Researcher: The target is a ubiquitin-like domain-containing protein from a Gemmatimonadaceae bacterium.

Target sequence: MPPFVTQLRTPAEAISLAPDGAQAITIRVQMLEAWDAVKVIAEPGTIVARVKAAALAVLAPDIPQPADVVTKLGGFEIRDESKSLAAAGVKDGSTLLLHVRRRQPLK

Starting nanobody, numbered sequentially: QVQLQESGGGLVQAGGSLRLSCAASGRDSNLLAMGWFRQAPGKEREFVTAILGSRVPLNYADSVKGRFTISRDNAKNTAYLQMNSLKPEDTAVYYCAGGDRLISMKPSSYDYWGQGTQVTVSS

Predicted structure:
Amino acid sequence: MPPFVTQLRTPAEAISLAPDGAQAITIRVQMLEAWDAVKVIAEPGTIVARVKAAALAVLAPDIPQPADVVTKLGGFEIRDESKSLAAAGVKDGSTLLLHVRRRQPLK
Amino acid sequence: QVQLQESGGGLVQAGGSLRLSCAASGRDSNLLAMGWFRQAPGKEREFVTAILGSRVPLNYADSVKGRFTISRDNAKNTAYLQMNSLKPEDTAVYYCAGGDRLISMKPSSYDYWGQGTQVTVSS
């Protein structure tokens, strides 16, 4: 288990960021280091950063540097996480992959 | 299993501030989410806000945005609701809620509830 994933817990089935009755999409957010995934329900106008933060609260709650986590859709990084889900091309049923960016030590 | 205890309610003048606390205790009391609902007489219980873990606030009800702030100290298993610029329409019983499985703005998502604390805002 990676050091920033403190203790396995029963994963939440889903996290809804959408108001009751809103038109929303369901996104599967998978984190490589956690070997797990969570569903996030959100309106298409929700920004990627909020979906990422909600998923990390479940998958890696003690992560020391959330900014080091890369978000990918279809193998390509979403570099501007302030984009809405719709603007980033995230659709109902999409999978977002989260993983920690490797950094080299300074010499 | 988990017990939630609210504190900090009371009577306050309009424009004033209160800070509510909700302490979680018991086995497995490190809940994924803690939040606040409120219920005025004759109305249904209304979502105010919630926080995932220690640093991810969910939505705030439109009526409280910019005035209320949720925070959480996981080391103390305590969630806080800072209520500023209070208005008479904020008068209600405020309930702490906690959940682990399904997290949403609906009361049915939360498995654990406090007994409620009265907040009364006089004009």
């Amino acid at each position: 288990m990676p050091p920033f994933v403190t203790q396995l817990r029963t994963p939440a089935e889903a996290i809804s960021l959408a108001p009751d009755g809103a038109q929303a999409i369901t996104i599967r957010v998978q984190m490589l280091e956690a070997w797990d995934a969570v569903k996030v329900i959100a309106e298409p106008g929700t920004i990627v950063a909020r979906v990422k933060a909600a998923a990390l609260a479940v998958l890696a709650p003690d992560i020391p540097q959330p900014a080091d986590v890369v978000t990918k859709l279809g193998g390509f990084e979403i570099r501007d996480e302030s984009k809405s889900l719709a603007a980033a091309g995230v659709k109902d049923g999409s999978t977002l992959l989260l993983h920690v960016r490797r950094r080299q030590p300074l010499k | 299993q988990v017990q939630l205890q609210e504190s900090g309610g009371g009577l306050v003048q309009a424009g004033g501030s209160l800070r509510l606390s909700c302490a979680a205790s018991g086995r497995d009391s490190n809940l994924l989410a803690m939040g606040w609902f409120r219920q005025a007489p004759g109305k249904e219980r209304e979502f105010v806000t919630a926080i995932l873990g220690s640093r991810v606030p969910l939505n705030y009800a439109d009526s409280v945005k910019g005035r209320f702030t949720i925070s959480r100290d996981n080391a103390k298993n305590t969630a806080y609701l800072q209520m500023n610029s209070l208005k008479p329409e904020d008068t209600a019983v405020y309930y702490c809620a906690g959940g682990d499985r399904l997290i949403s703005m609906k009361p049915s998502s939360y498995d654990y509830w406090g007994q409620g604390t009265q907040v009364t805002v006089s004009s």

Modeller: Nothing here is measured in a lab; structures and outcomes alike are computed predictions.

Researcher: Does L102S, in the binder's CDR3, cost us anything in binding?

Modeller: Yes, predicted binding drops. Leucine rests against target E13 and A14, while serine only grazes A14. The smaller, polar side chain probably covers too little surface, so L102 stays.

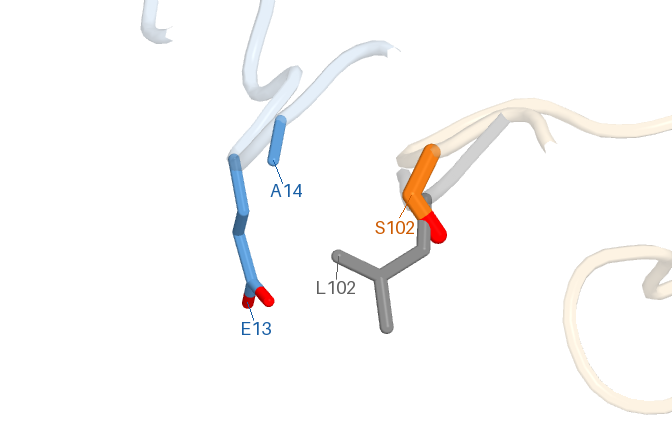
L102S near target E13 and A14, with the old side chain gray, the new one orange and target residues blue. Here and below, any dashes link polar atoms that lie close in one sampled model; only those that persist from model to model count as bonds in the text.

Researcher: Does L32I+P57V+I103M, with one mutation in each CDR, strengthen the binder's hold?

Modeller: Yes, the predicted hold is stronger, and this becomes the baseline. I32 keeps leucine's contact with target V58. M103 retains the backbone hydrogen bonds to target A14 and S16 and the packing on I15, and also reaches V58. Binder R101 gains a backbone bond to target A14, though binder positions 57 and 59 lose their hydrogen bonds to target R50. Methionine's reach may help, but no single mutation can take the credit.

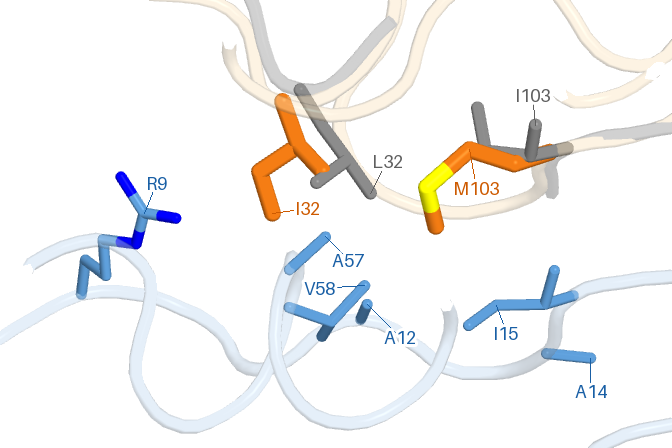
I103M and L32I near target A14, I15 and V58.

Researcher: Does M103T disrupt association with the target?

Modeller: Yes, severely, in the prediction. Threonine keeps the backbone bond to target S16 but loses the one to A14, along with the packing on I15 and V58. This spot seems to need a larger nonpolar side chain, so we keep methionine.

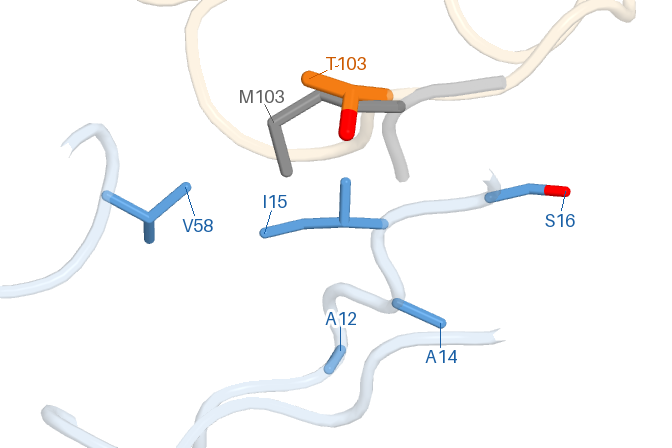
M103T near target A14, I15, S16 and V58.

Researcher: Is there a price for R55N, in CDR2?

Modeller: No, predicted binding holds about level. Arginine donates a hydrogen bond to the backbone of target I63, and asparagine makes no lasting contact, so that bond looks dispensable. With no gain, the baseline stands.

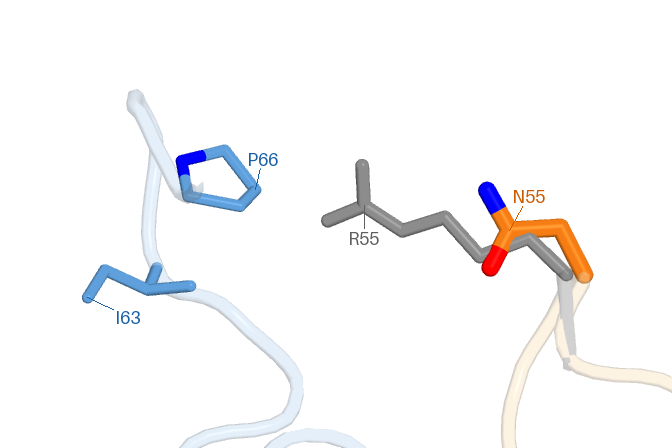
R55N near target I63 and P66.

Researcher: Does V57A, also in CDR2, tighten the grip?

Modeller: No, predicted binding is much weaker, with no reliable pose. Valine only brushes target R50, so its contacts don't explain the loss. V57 stays.

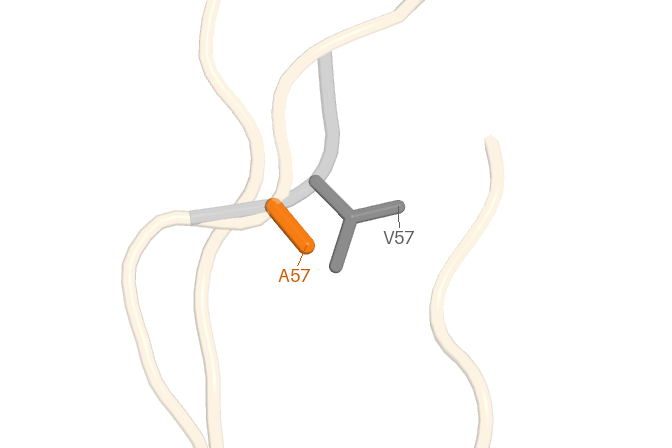
V57A, with no target residue close enough to draw.

Researcher: Does L52F+L58I+R101G, spanning CDR2 and CDR3, upset the association?

Modeller: Yes, badly: no dependable complex is predicted, and the mutant is dropped. In the baseline, L52 nestles against target I15 and A54, L58 lies on L17 and hydrogen-bonds through backbone to R50, and R101 pairs with the backbone of E13 and A14. Added bulk, altered branching or glycine's flexibility could each be responsible.

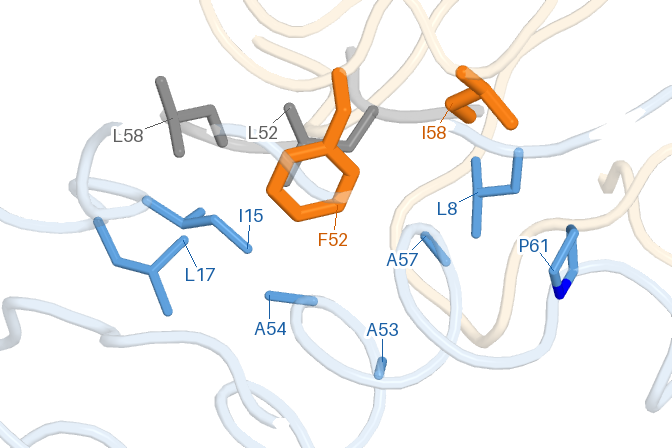
L52F and L58I near target I15, L17 and A54.

Researcher: Do we give up any binding with K106R, in CDR3?

Modeller: No, predicted binding is about the same. Both side chains lie against target D20, and arginine adds a salt bridge to it. That brings no clear advantage, so lysine stays.

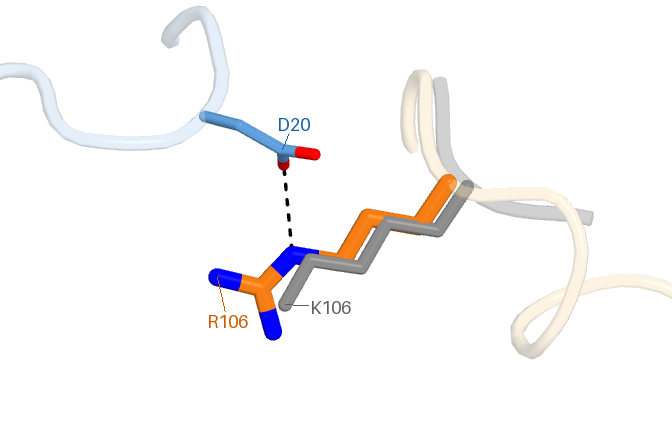
K106R beside target D20.

Researcher: Does L102S strengthen the hold on the current baseline?

Modeller: No, predicted binding weakens again. Here leucine and serine both just graze target A14, but binder R101 loses its backbone bond to A14, and M103 loses target V58. Leucine may help position its neighbours, and we keep it.

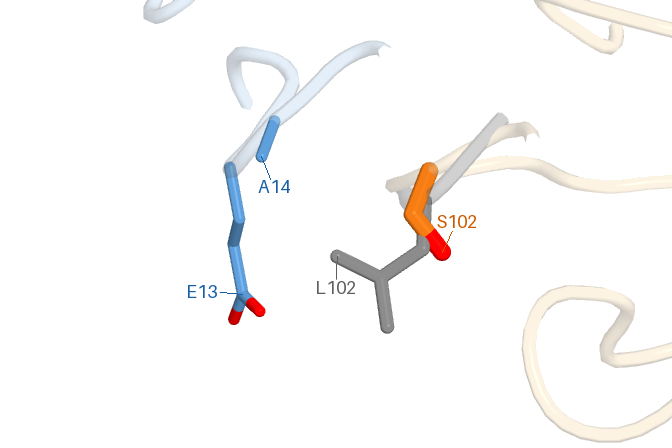
L102S beside target E13 and A14.

Researcher: Does R101F+L102F+S104R, all in CDR3, disrupt association?

Modeller: Yes, heavily, with no convincing pose predicted. In the baseline, R101 bonds to the target's backbone at E13 and A14, while L102 and S104 lightly touch A14 and S16. The bulky replacements may crowd this pairing, though their effects can't be separated. None is kept.

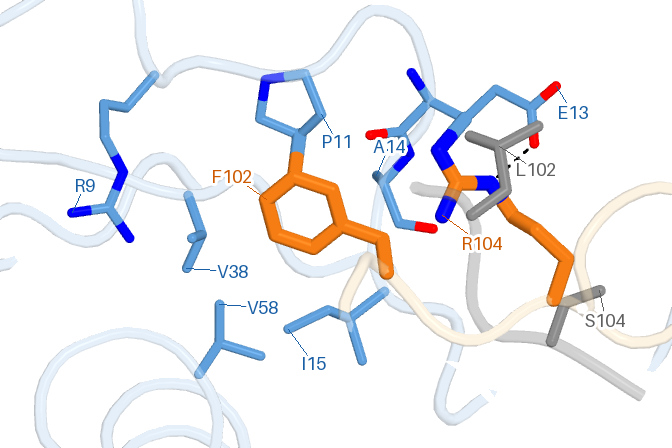
L102F and S104R near target E13, A14 and I15.

Researcher: Does V56Y, in CDR2, cost us anything?

Modeller: No, predicted binding hardly moves. Tyrosine keeps valine's contacts with target helix residues A53, A54 and A57 and adds a hydrogen bond to the R50 backbone. However, binder L52, M103 and M105 lose contact with target A54, V58 and L17, respectively. The changes may cancel out, and valine stays.

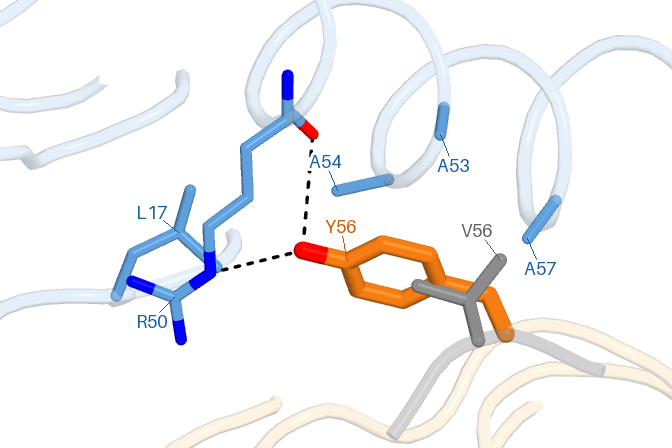
V56Y near target R50, A53, A54 and A57.

Researcher: Does V57L improve the hold?

Modeller: No, predicted binding falls sharply and the pose is uncertain. Valine's faint contact with target R50 can't explain why both smaller and larger replacements fare poorly. Its branched shape, like the original proline's ring, may restrain the loop, so it stays.

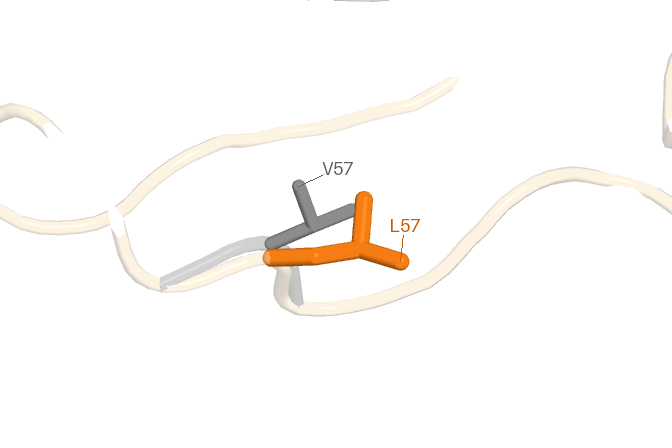
V57L laid onto the baseline's pose, with no target residue close enough to draw.

Researcher: Does K106Y interfere with association?

Modeller: Yes, greatly: the prediction finds no trustworthy pose, so K106 stays. Lysine and arginine both put a flexible, positive side chain beside the acidic target D20. A neutral ring probably suits that spot poorly.

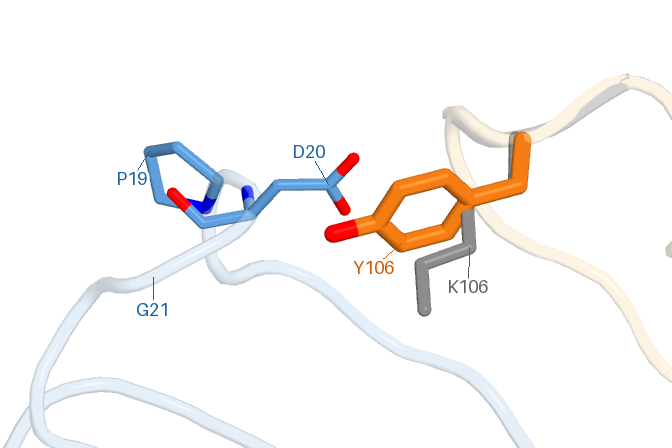
K106Y laid onto the baseline's pose, near target P19, D20 and G21.

Researcher: Do we lose anything with R101L alone?

Modeller: Yes, a large share of the predicted binding. Leucine touches target P11, but the backbone bonds to E13 and A14 vanish, and binder M103 loses target V58. Although those bonds use main-chain atoms, arginine may hold them in place, perhaps through attraction to E13. We keep R101.

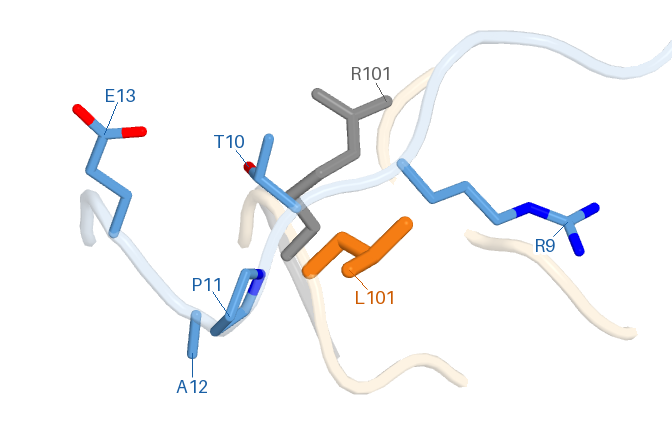
R101L near target P11, A12 and E13.

Researcher: Does I32K, in CDR1, strengthen the hold?

Modeller: Yes, predicted binding improves, making this the baseline. Isoleucine sits against target V58, whereas lysine lies along target E13 and forms a salt bridge with it. A long, positive side chain seems well suited to this acidic neighbour.

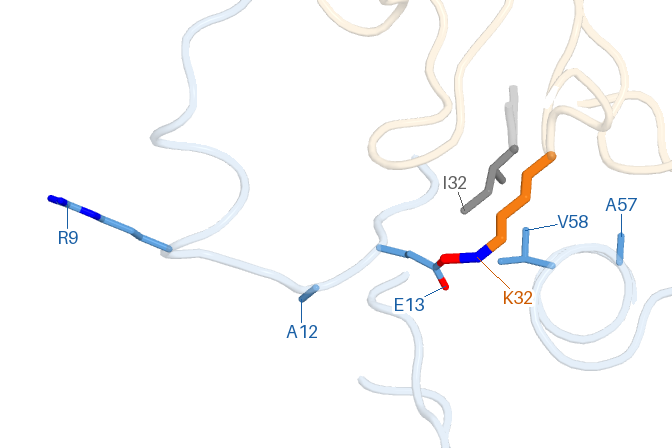
I32K near target E13 and V58.

Researcher: Does R55N disrupt association on this baseline?

Modeller: No, it promotes association in the prediction and joins the baseline. Arginine only skims target P61, I63 and P66, and asparagine again has no stable contact. Elsewhere, binder K32 trades target E13, salt bridge included, for packing on A12 and V58, and R101 gains a backbone bond to E13. The benefit may come from an indirect resettling, and evidently depends on the surrounding sequence.

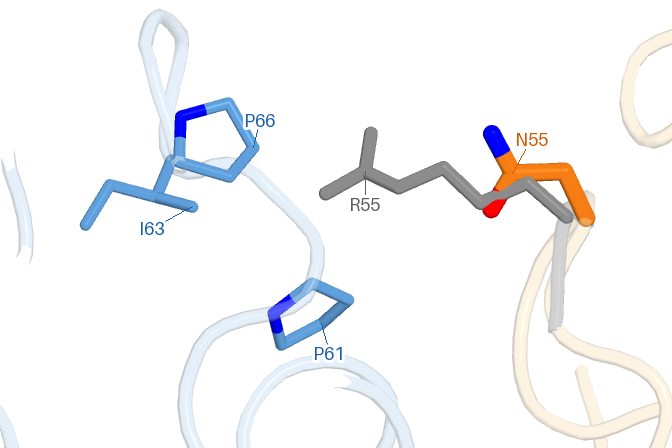
R55N near target P61, I63 and P66.

Researcher: Does S29D, in CDR1, cost any binding?

Modeller: No, predicted binding is essentially unchanged. Neither serine nor aspartate engages the target steadily, so the added charge seems to matter little. The baseline remains.

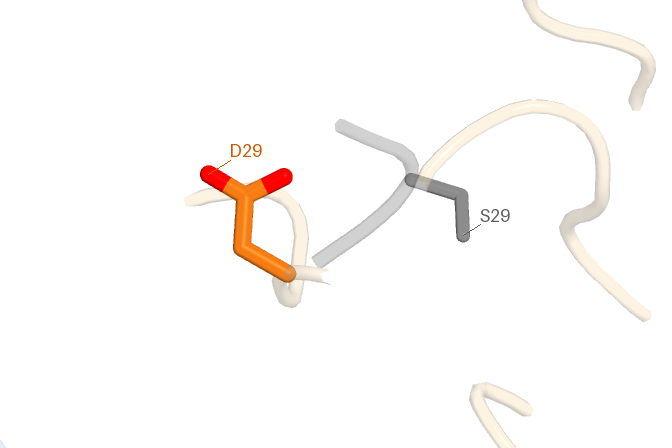
S29D with the baseline binder laid onto the mutant's pose, and no target residue close enough to draw.

Researcher: Does L58F, in CDR2, give a firmer hold?

Modeller: No, predicted binding is far weaker, without a credible pose. Leucine fits against target L17 while making a backbone hydrogen bond with R50. A rigid ring may be too bulky there, so L58 stays.

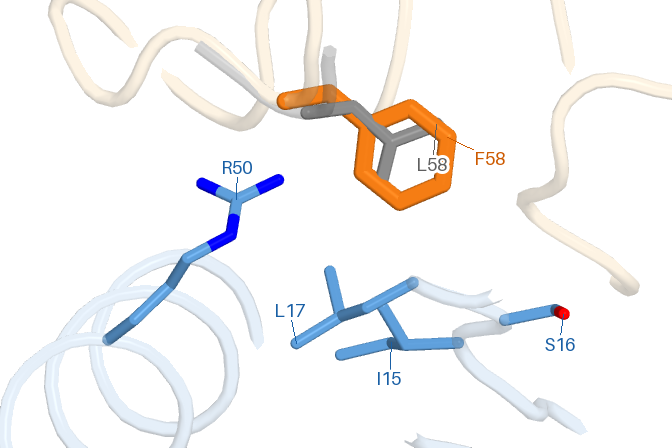
L58F near target I15, S16, L17 and R50.

Researcher: Which design comes out best overall?

Modeller: The one carrying L32K+R55N+P57V+I103M. Its interface is predicted with confidence, and its expected binding is far better than the starting design's.

Final sequence: QVQLQESGGGLVQAGGSLRLSCAASGRDSNLKAMGWFRQAPGKEREFVTAILGSNVVLNYADSVKGRFTISRDNAKNTAYLQMNSLKPEDTAVYYCAGGDRLMSMKPSSYDYWGQGTQVTVSS

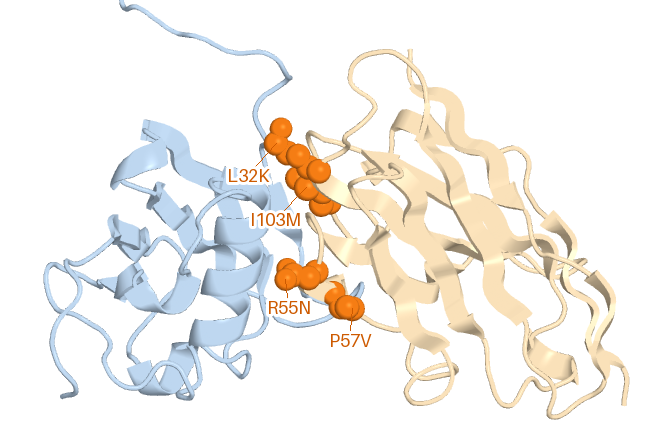
The final complex, with the target pale blue, the binder pale orange and side chains that differ from the start as orange spheres.

Researcher: What does this target want from a binder?

Modeller: The predictions favor a CDR3 that pairs backbone to backbone with target E13, A14 and S16. That pairing does best with arginine at binder 101, which finally also forms a salt bridge with E13, leucine at 102, and a sizeable nonpolar residue such as methionine at 103, reaching target A12 and V58. Binder M105 covers target L17 to P19, and a positive side chain at 106 meets D20.

In CDR2, they favor nonpolar packing: L52 on target I15 and A54, valine or tyrosine at 56 on the helix, and L58 on L17. Valine at 57 and asparagine at 55 seem to act indirectly. In CDR1, lysine at 32 is preferred, able to reach either target E13 or A12 and V58.

They argue against small polar residues at binder 102 and 103, leucine at 101, alanine or leucine at 57, and aromatic rings at 58 and 106. An added salt bridge or hydrogen bond does not by itself improve predicted binding.